A site built largely from beta strands poses a mixed chemical problem: exposed backbone needs hydrogen-bond partners, while the side chains beside it range from oily to charged. Here an antibody Fv faced such a site, bordered by loops and a helix, on a YlxP-like protein from Bacillota.

Target sequence: MRVGILTVELFLGEAGSLKDKRRHLKSLLTRLRNRYNVSVAEVDHQGNWQRATLAVAVVSNRTAHVDESLREVVNFIAAQTALEIIGHRTEVL

Starting design: VH: QVQLVQSGAEVKKPGSSVKVSCKASGGTFSNYGIHWVRQAPGQGLEWMGIIFPSLDLAYYNQRFKGRVTITADESTSTAYMELSSLRSEDTAVYYCARDRDLFNDDDDEIVWGQGTLVTVSS VL: DIVMTQTPLSLSVTPGQPASISCRSSQSFPSYNGYILLHWYLQKPGQSPQLLIYEVSNRASGVPDRFSGSGSGTDFTLKISRVEAEDVGVYYCMQHLRGQYTFGQGTKLEIK

A model of the two together, with the target as the first chain:
């Protein structure tokens, strides 16, 4: 059994308020949970309307499935036009 | 302290390919973005692309139109940049750079490789 | 394509005098609080580039407080309050926007 943790640092340069940011993130997080069977939350920069740190967790029997699942999540996030990925990292437990 | 050590200078003919390596010494690539940047003689810096090695995901400057391939091998802490269909205009010093840890607000250090001269001449 | 335009492309400064370098982006993210992915690098003669200022106005570790950055929208400025001999080199701005990282042309700073 493996647990994969993806941390993604985001820049939301088009957000004009914390309300705008929360709207963008709520939509993103809902779609991630529905599509990828993952646990996801904003874990840092909650008070900054143009930054967000997301954590994504997935459980699998194989490290290769963890890596593929997290790669698919990153690619989905990267396809969103309202944000920029500043960076991402993974850890497999 | 980390150092990025790049492969040595190369002389290439037009139409061929070059692959430059970038190895971390005294540190890791894990959880960092690794940039490739070039500088033609007497010219400014040109960004080529970035890779995030833990998932082997690379993003490219669209101006290279698919001529650039960036890869990484986490087990050896080495990143690679391959440029194909070389032209005389590709003569440049090629740098790798490890970005700062954007998940650590206190980290503002970017580490650059020493550069690799690639000369394209017929 | 994003274009970053620096002015001047070259300047020659007497030690102890101020210097100012301008950087203009052809595109920008909207920003209400100044968070913009614009950075300044210095490349000293014969060296690799080094980070000077990140996110418009934050000095990197070890960078003297005579360096400051400012700007918004499409217009950004690097200022050196008192130029010293060690400040010689080429200064680059760089913007991260829409998955692209774009350098300006560079500004060569020389000492008179």
């Amino acid at each position: 059994m493996r647990v994969g943790i993806l941390t993604v640092e985001l820049f939301l340069g088009e957000a004009g308020s914390l309300k705008d940011k929360r709207r963008h993130l709520k939509s993103l997080l809902t779609r991630l949970r529905n599509r990828y069977n993952v646990s996801v939350a904003e874990v840092d920069h909650q008070g900054n309307w143009q930054r967000a740190t997301l954590a994504v967790a997935v459980v699998s029997n194989r490290t290769a499935h963890v890596d593929e699942s997290l790669r698919e999540v990153v690619n989905f996030i990267a396809a969103q036009t309202a944000l920029e990925i500043i960076g991402h990292r993974t850890e497999v437990l | 302290q980390v150092q990025l050590v790049q492969s040595g200078a190369e002389v290439k003919k037009p139409g061929s390919s070059v692959k430059v390596s970038c190895k971390a010494s005294g540190g890791t690539f894990s959880n960092y973005g690794i940039h490739w940047v070039r500088q033609a003689p007497g010219q400014g810096l040109e960004w080529m692309g970035i890779i995030f090695p833990s998932l082997d995901l690379a993003y490219y400057n669209q101006r290279f139109k698919g001529r650039v391939t960036i890869t990484a091998d986490e087990s050896t802490s080495t990143a690679y940049m391959e440029l194909s269909s070389l032209r005389s205009e590709d003569t440049a010093v090629y740098y790798c750079a490890r970005d700062r840890d954007l998940f650590n607000d206190d980290d503002d250090e970017i580490v650059w490789g020493q550069g690799t001269l690639v000369t394209v001449s017929s | 394509d994003i274009v970053m335009t620096q002015t001047p492309l070259s300047l020659s400064v007497t030690p102890g005098q101020p210097a100012s370098i301008s950087c203009r982006s052809s595109q920008s993210f909207p920003s209400y609080n100044g968070y913009i992915l614009l950075h300044w690098y210095l490349q000293k003669p014969g060296q690799s580039p080094q980070l000077l200022i990140y996110e418009v106005s934050n000095r990197a570790s070890g960078v003297p407080d005579r360096f400051s950055g400012s700007g918004s929208g499409t217009d950004f400025t690097l200022k050196i309050s008192r130029v010293e001999a060690e400040d010689v080199g080429v200064y680059y701005c760089m913007q991260h926007l829409r998955g692209q990282y774009t350098f300006g042309q560079g500004t060569k700073l020389e000492i008179k």

All structures and binding effects came from computation rather than measurement. Residues were numbered sequentially along each chain, not by an antibody convention.

## Candidate 1

Heavy-chain L57K and light-chain Y32V together lowered predicted affinity. The leucine had rested against target R71 and V74, and the tyrosine against target G16 and W49. No reliable pose emerged, so adding charge beside an arginine and shrinking an aromatic contact were only possible causes. The starting design stayed.

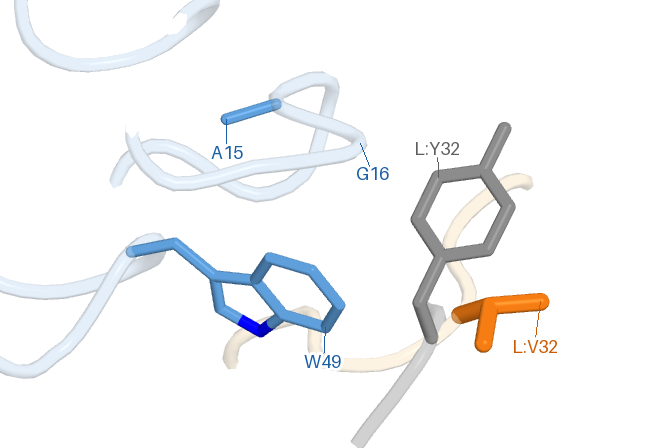
Light-chain Y32V is overlaid on the earlier pose, with the old side chain gray, the new one orange, and target A15, G16 and W49 blue. Each close-up shows one of several predicted models, with close polar atoms joined by dashes; only those that persist from model to model count as bonds in the text.

## Candidate 2

With heavy-chain F52Y and light-chain Y35L, the modelled interaction got stronger, and both swaps were kept. The new tyrosine preserved packing against target G87 and H88. The leucine settled against target F11, which its predecessor had only grazed. Better nonpolar contact may have helped, although the swaps' contributions were not separated.

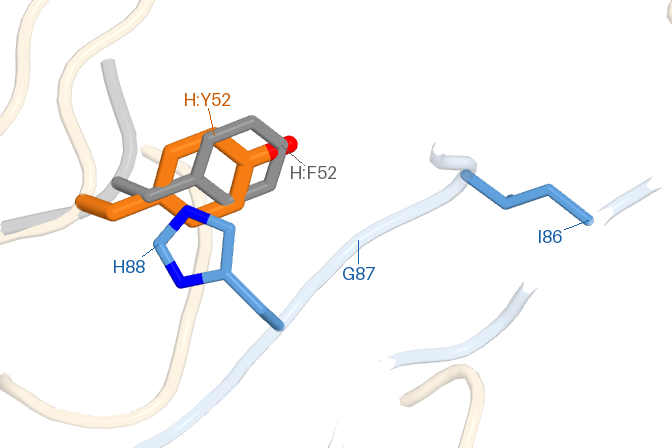
Heavy-chain F52Y is shown with target I86, G87 and H88.

## Candidate 3

Heavy-chain Y59W with light-chain L35N was predicted to be strongly deleterious. The tyrosine had only brushed target V74 and H88, while the leucine had covered target F11. The variant could not be placed confidently, but tryptophan may have crowded the interface, and a polar amide probably suited F11 poorly.

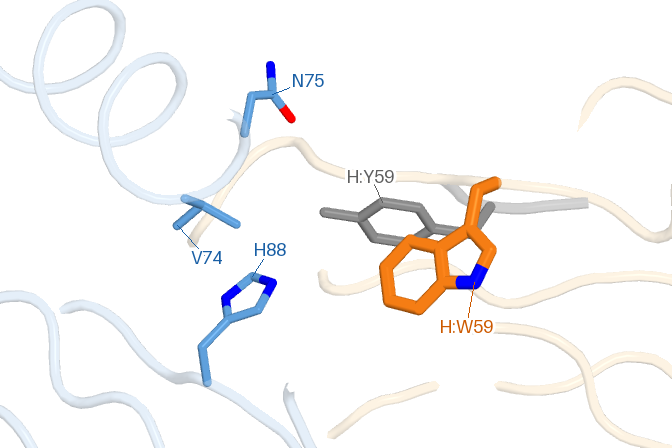
Heavy-chain Y59W is overlaid on the earlier pose near target V74, N75 and H88.

## Candidate 4

After the single swap heavy-chain L57W, predicted affinity fell sharply. Leucine had fitted against target R71 and V74, and no dependable pose showed where tryptophan went. Because both side chains are hydrophobic, the likelier problem was the size or shape of the rigid indole.

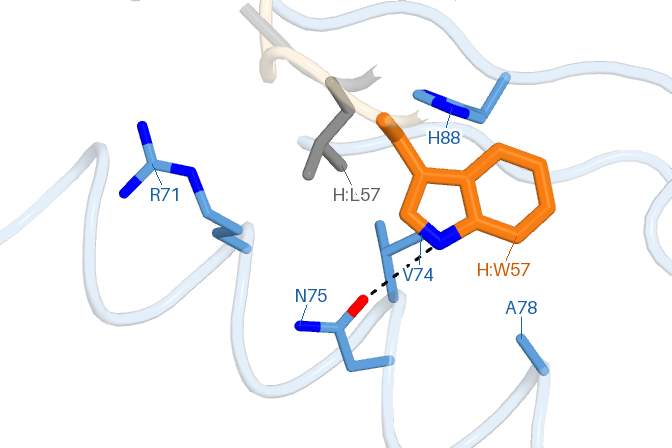
Heavy-chain L57W appears with target R71, V74, A78 and H88.

## Candidate 5

Light-chain L35S and L37H made the modelled interaction much weaker. The first leucine had contacted target F11, and the second target E84 and I86. Two polar replacements plausibly stripped this patch of hydrophobic cover, though the new pose was too uncertain to confirm it.

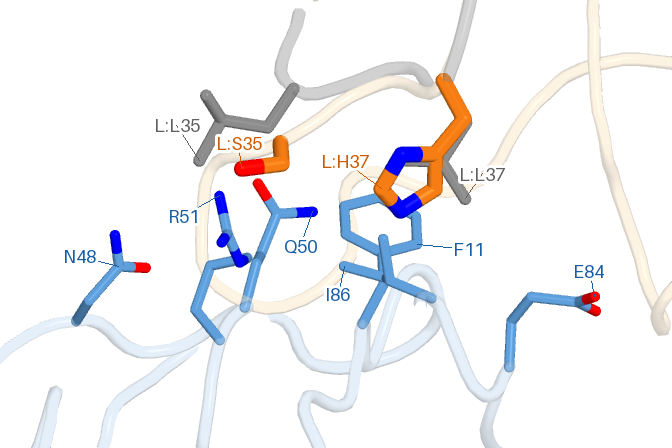
Light-chain L35S and L37H are overlaid on the earlier pose near target F11, E84 and I86.

## Candidate 6

On its own, light-chain L37N was expected to reduce affinity greatly. No trustworthy pose remained to compare with leucine's packing against target E84 and I86. Asparagine is only somewhat smaller than leucine, which pointed to polarity: burying an amide is costly unless new hydrogen bonds replace those it made with water.

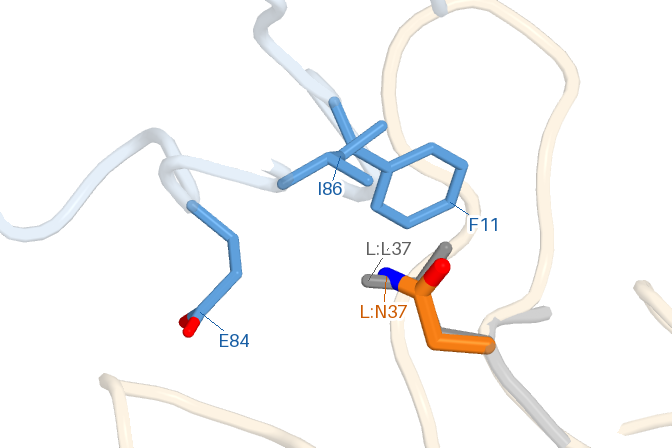
Light-chain L37N is overlaid on the earlier pose beside target F11, E84 and I86.

## Candidate 7

Heavy-chain N31L with light-chain L37M was predicted to be neutral and was not adopted. Heavy-chain position 31 traded contact with target R89 for target E91. Methionine lost contact with target E84 but still met I86, suggesting that another nonpolar side chain could serve there.

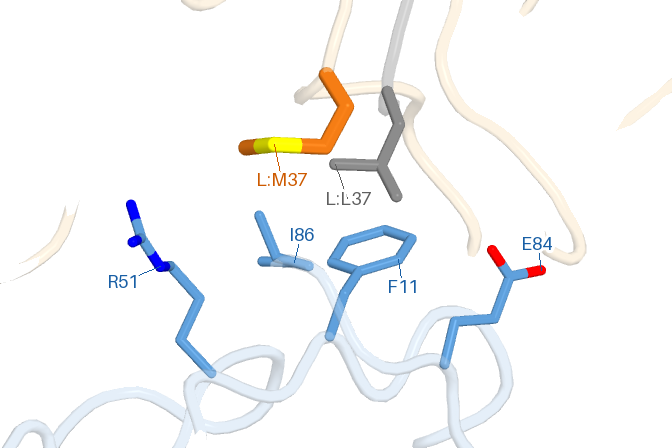
Light-chain L37M is shown with target F11, R51, E84 and I86.

## Candidate 8

Heavy-chain Y52F and light-chain N33S weakened the modelled interaction. The tyrosine had lain against target G87 and H88, whereas the asparagine had scarcely reached target W49. Together with candidate 2, this hinted that the tyrosine hydroxyl mattered, but the paired swaps and an unresolved pose left the cause open.

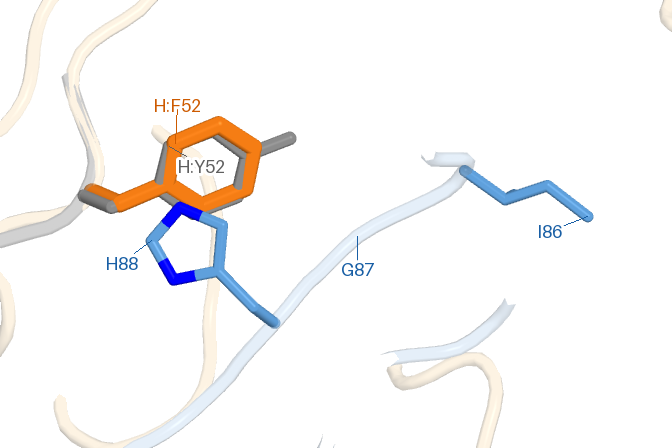
Heavy-chain Y52F is overlaid on the earlier pose beside target I86, G87 and H88.

## Candidate 9

With light-chain G99A alone, predicted affinity rose sharply, giving a new best design so far. Alanine kept glycine's backbone hydrogen bond to target E84 and added packing against it. Its methyl group may also have steadied the loop, since alanine allows fewer backbone conformations.

Contacts changed further away too. Heavy-chain Y52 left target G87 to pack against target I86 and hydrogen-bond to its backbone, while heavy-chain L55 exchanged target L70 and R71 for V74.

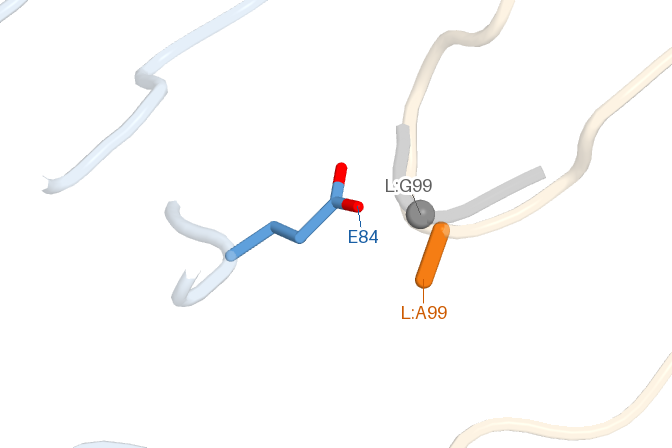
Light-chain G99A is shown beside target E84, with the old binder laid onto the new pose.

## Candidate 10

Heavy-chain L55A was predicted to be highly deleterious. Leucine had spanned target V74 in the helix and H88 in a strand. The variant had no convincing pose, but a lone methyl group was presumably too short to fill that space.

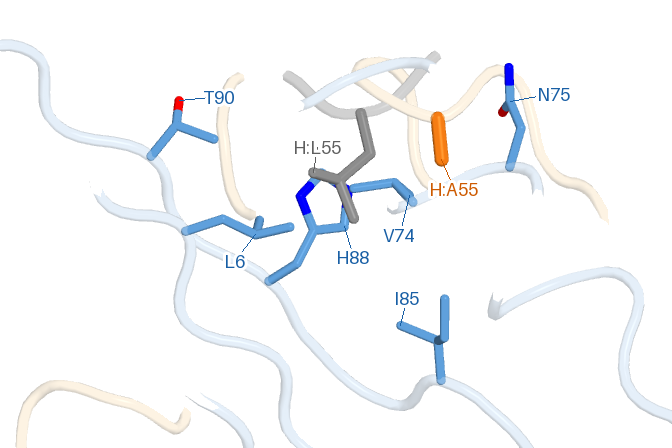
Heavy-chain L55A appears with target V74, I85, H88 and T90.

## Candidate 11

Pairing heavy-chain Y52H with light-chain L35R cut predicted affinity steeply. The pose shifted, and histidine kept tyrosine's hydrogen bond to the target I85 backbone, lost the one to I86 and added one to H88. Arginine found no stable partner, whereas leucine had contacted target F11 and R51 and made a backbone hydrogen bond to Q50. Repulsion from R51 may have displaced the light-chain loop, which also lost hydrogen bonds to target N48 and W49.

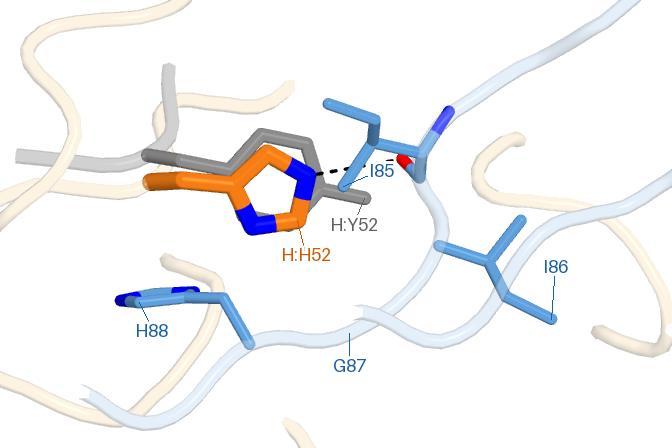
Heavy-chain Y52H is shown with target I85, I86, G87 and H88.

## Candidate 12

Heavy-chain Y52Q and L55P were expected to reduce affinity. Glutamine still bonded to the target I85 backbone but gave up tyrosine's packing and hydrogen bond at I86. Proline retained leucine's contacts with target V74 and H88 and also reached R71. Elsewhere, the salt bridge from heavy-chain D101 to target R89 disappeared. Those losses apparently outweighed the new contacts.

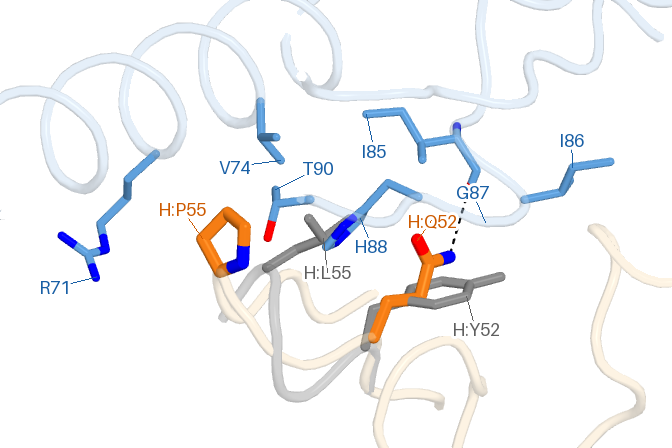
Heavy-chain Y52Q and L55P appear with target R71, V74, I85, I86 and H88.

## Candidate 13

Heavy-chain F103L with light-chain L35Y was predicted to be beneficial, and both swaps were carried forward. Leucine kept phenylalanine's contacts with target T7, E9, H88 and R89 but lost V8, T53 and G87. The restored tyrosine engaged target F11, Q50 and R51 just as its predecessor had. The contacts therefore did not explain the gain.

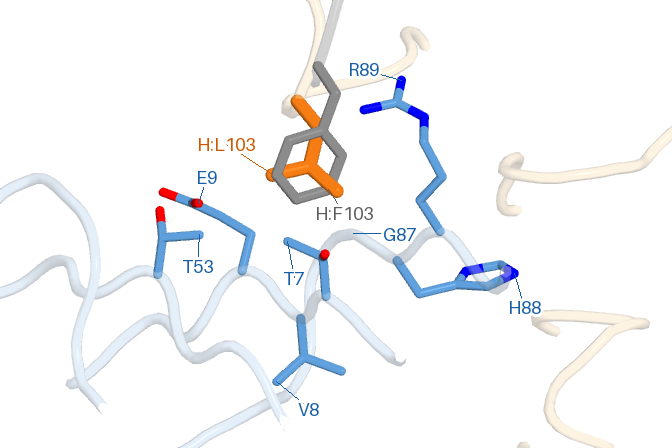
Heavy-chain F103L is shown with target T7, E9, T53, H88 and R89.

## Candidate 14

With heavy-chain Y59F and light-chain G34T, the modelled interaction got weaker. Tyrosine had leaned on target E84 and hydrogen-bonded to the I85 backbone, while phenylalanine merely skimmed target A78. Threonine touched target Q50 but lacked glycine's backbone hydrogen bond to N48. Losing either the hydroxyl or glycine's flexibility could have been responsible.

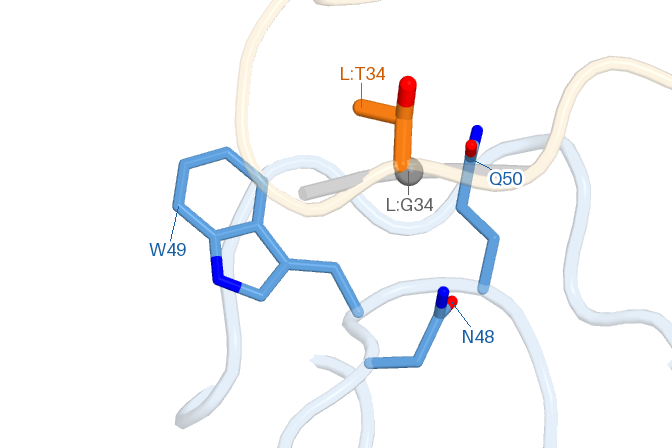
Light-chain G34T appears with target N48, W49 and Q50.

## Candidate 15

Heavy-chain S54G and L102R were expected to enhance affinity, and both entered the best design so far. Glycine, like serine, hardly met target H88. Arginine kept leucine's packing against target I86 and extended it to G87, but lost a backbone hydrogen bond to target R51. Heavy-chain D105 now formed a salt bridge with R51, so the benefit may have come partly from a rearranged loop.

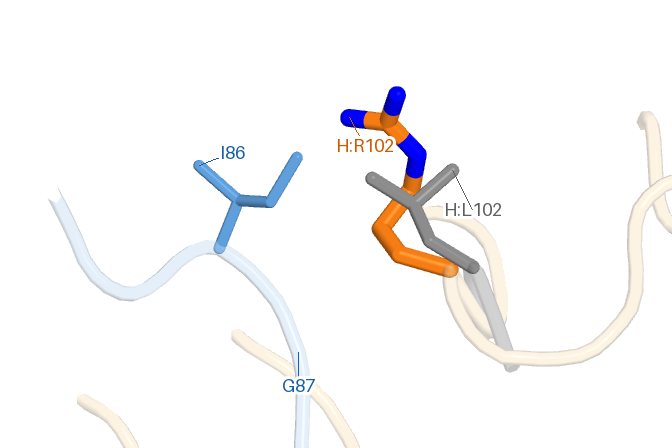
Heavy-chain L102R is shown with target I86 and G87.

## Candidate 16

Light-chain L97I and R98K left predicted affinity about level and were not kept. Isoleucine only grazed target F11 and G13, where leucine had packed, with no evident net cost. Lysine preserved arginine's packing and salt bridge with target E14, suggesting that either positive side chain sufficed.

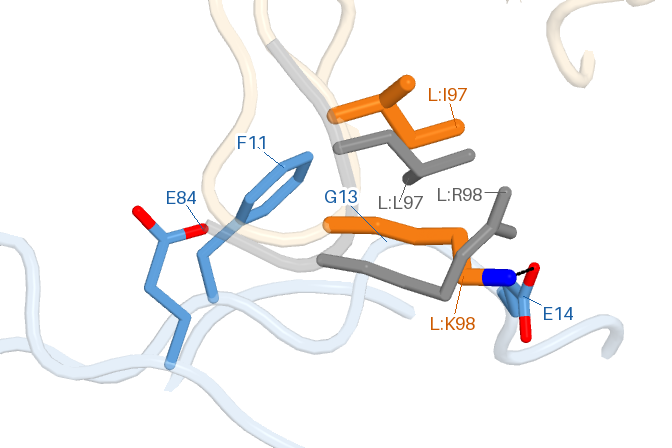
Light-chain L97I and R98K appear with target F11, G13, E14 and E84.

## The preferred design

Candidate 15 was the best overall, with a modelled interaction far stronger than the starting design's. It carried heavy-chain F52Y, S54G, L102R and F103L, plus light-chain G99A. Light-chain position 35 had returned to tyrosine.

Final design: VH: QVQLVQSGAEVKKPGSSVKVSCKASGGTFSNYGIHWVRQAPGQGLEWMGIIYPGLDLAYYNQRFKGRVTITADESTSTAYMELSSLRSEDTAVYYCARDRDRLNDDDDEIVWGQGTLVTVSS VL: DIVMTQTPLSLSVTPGQPASISCRSSQSFPSYNGYILLHWYLQKPGQSPQLLIYEVSNRASGVPDRFSGSGSGTDFTLKISRVEAEDVGVYYCMQHLRAQYTFGQGTKLEIK

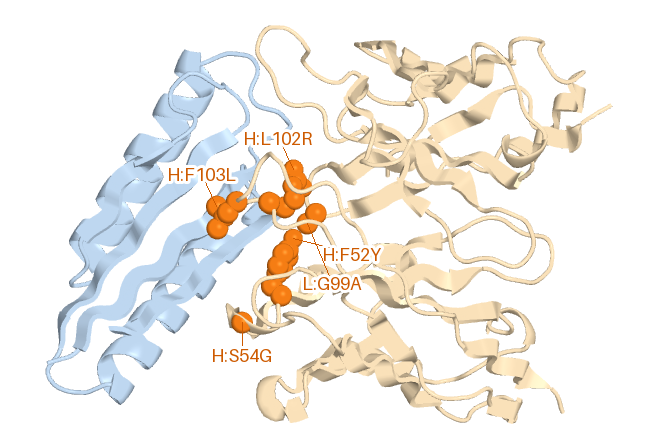
The whole final complex shows the target in pale blue, the binder in pale orange, and side chains differing from the start as orange spheres.

On the heavy chain, the predictions favored tyrosines at 52 and 59, which combined packing with hydrogen bonds to the target backbone at I86 and I85. Leucines at 55 and 57 spanned helix and strand, while R102 and L103 lay against the strands. Heavy-chain D101 and D105 supplied negative charges for target R89 and R51.

On the light chain, they favored leucine or tyrosine at 35 and leucine or methionine at 37, around target F11 and I86. They also favored alanine over glycine at 99, beside target E84, and accepted either arginine or lysine at 98, facing target E14.

The clearest changes to avoid, each predicted to be costly alone, were shrinking heavy-chain L55 to alanine, enlarging heavy-chain L57 to tryptophan and putting asparagine at light-chain 37. Paired swaps argued more tentatively against small polar or positive side chains at light-chain 35, and against replacing heavy-chain Y52 or Y59.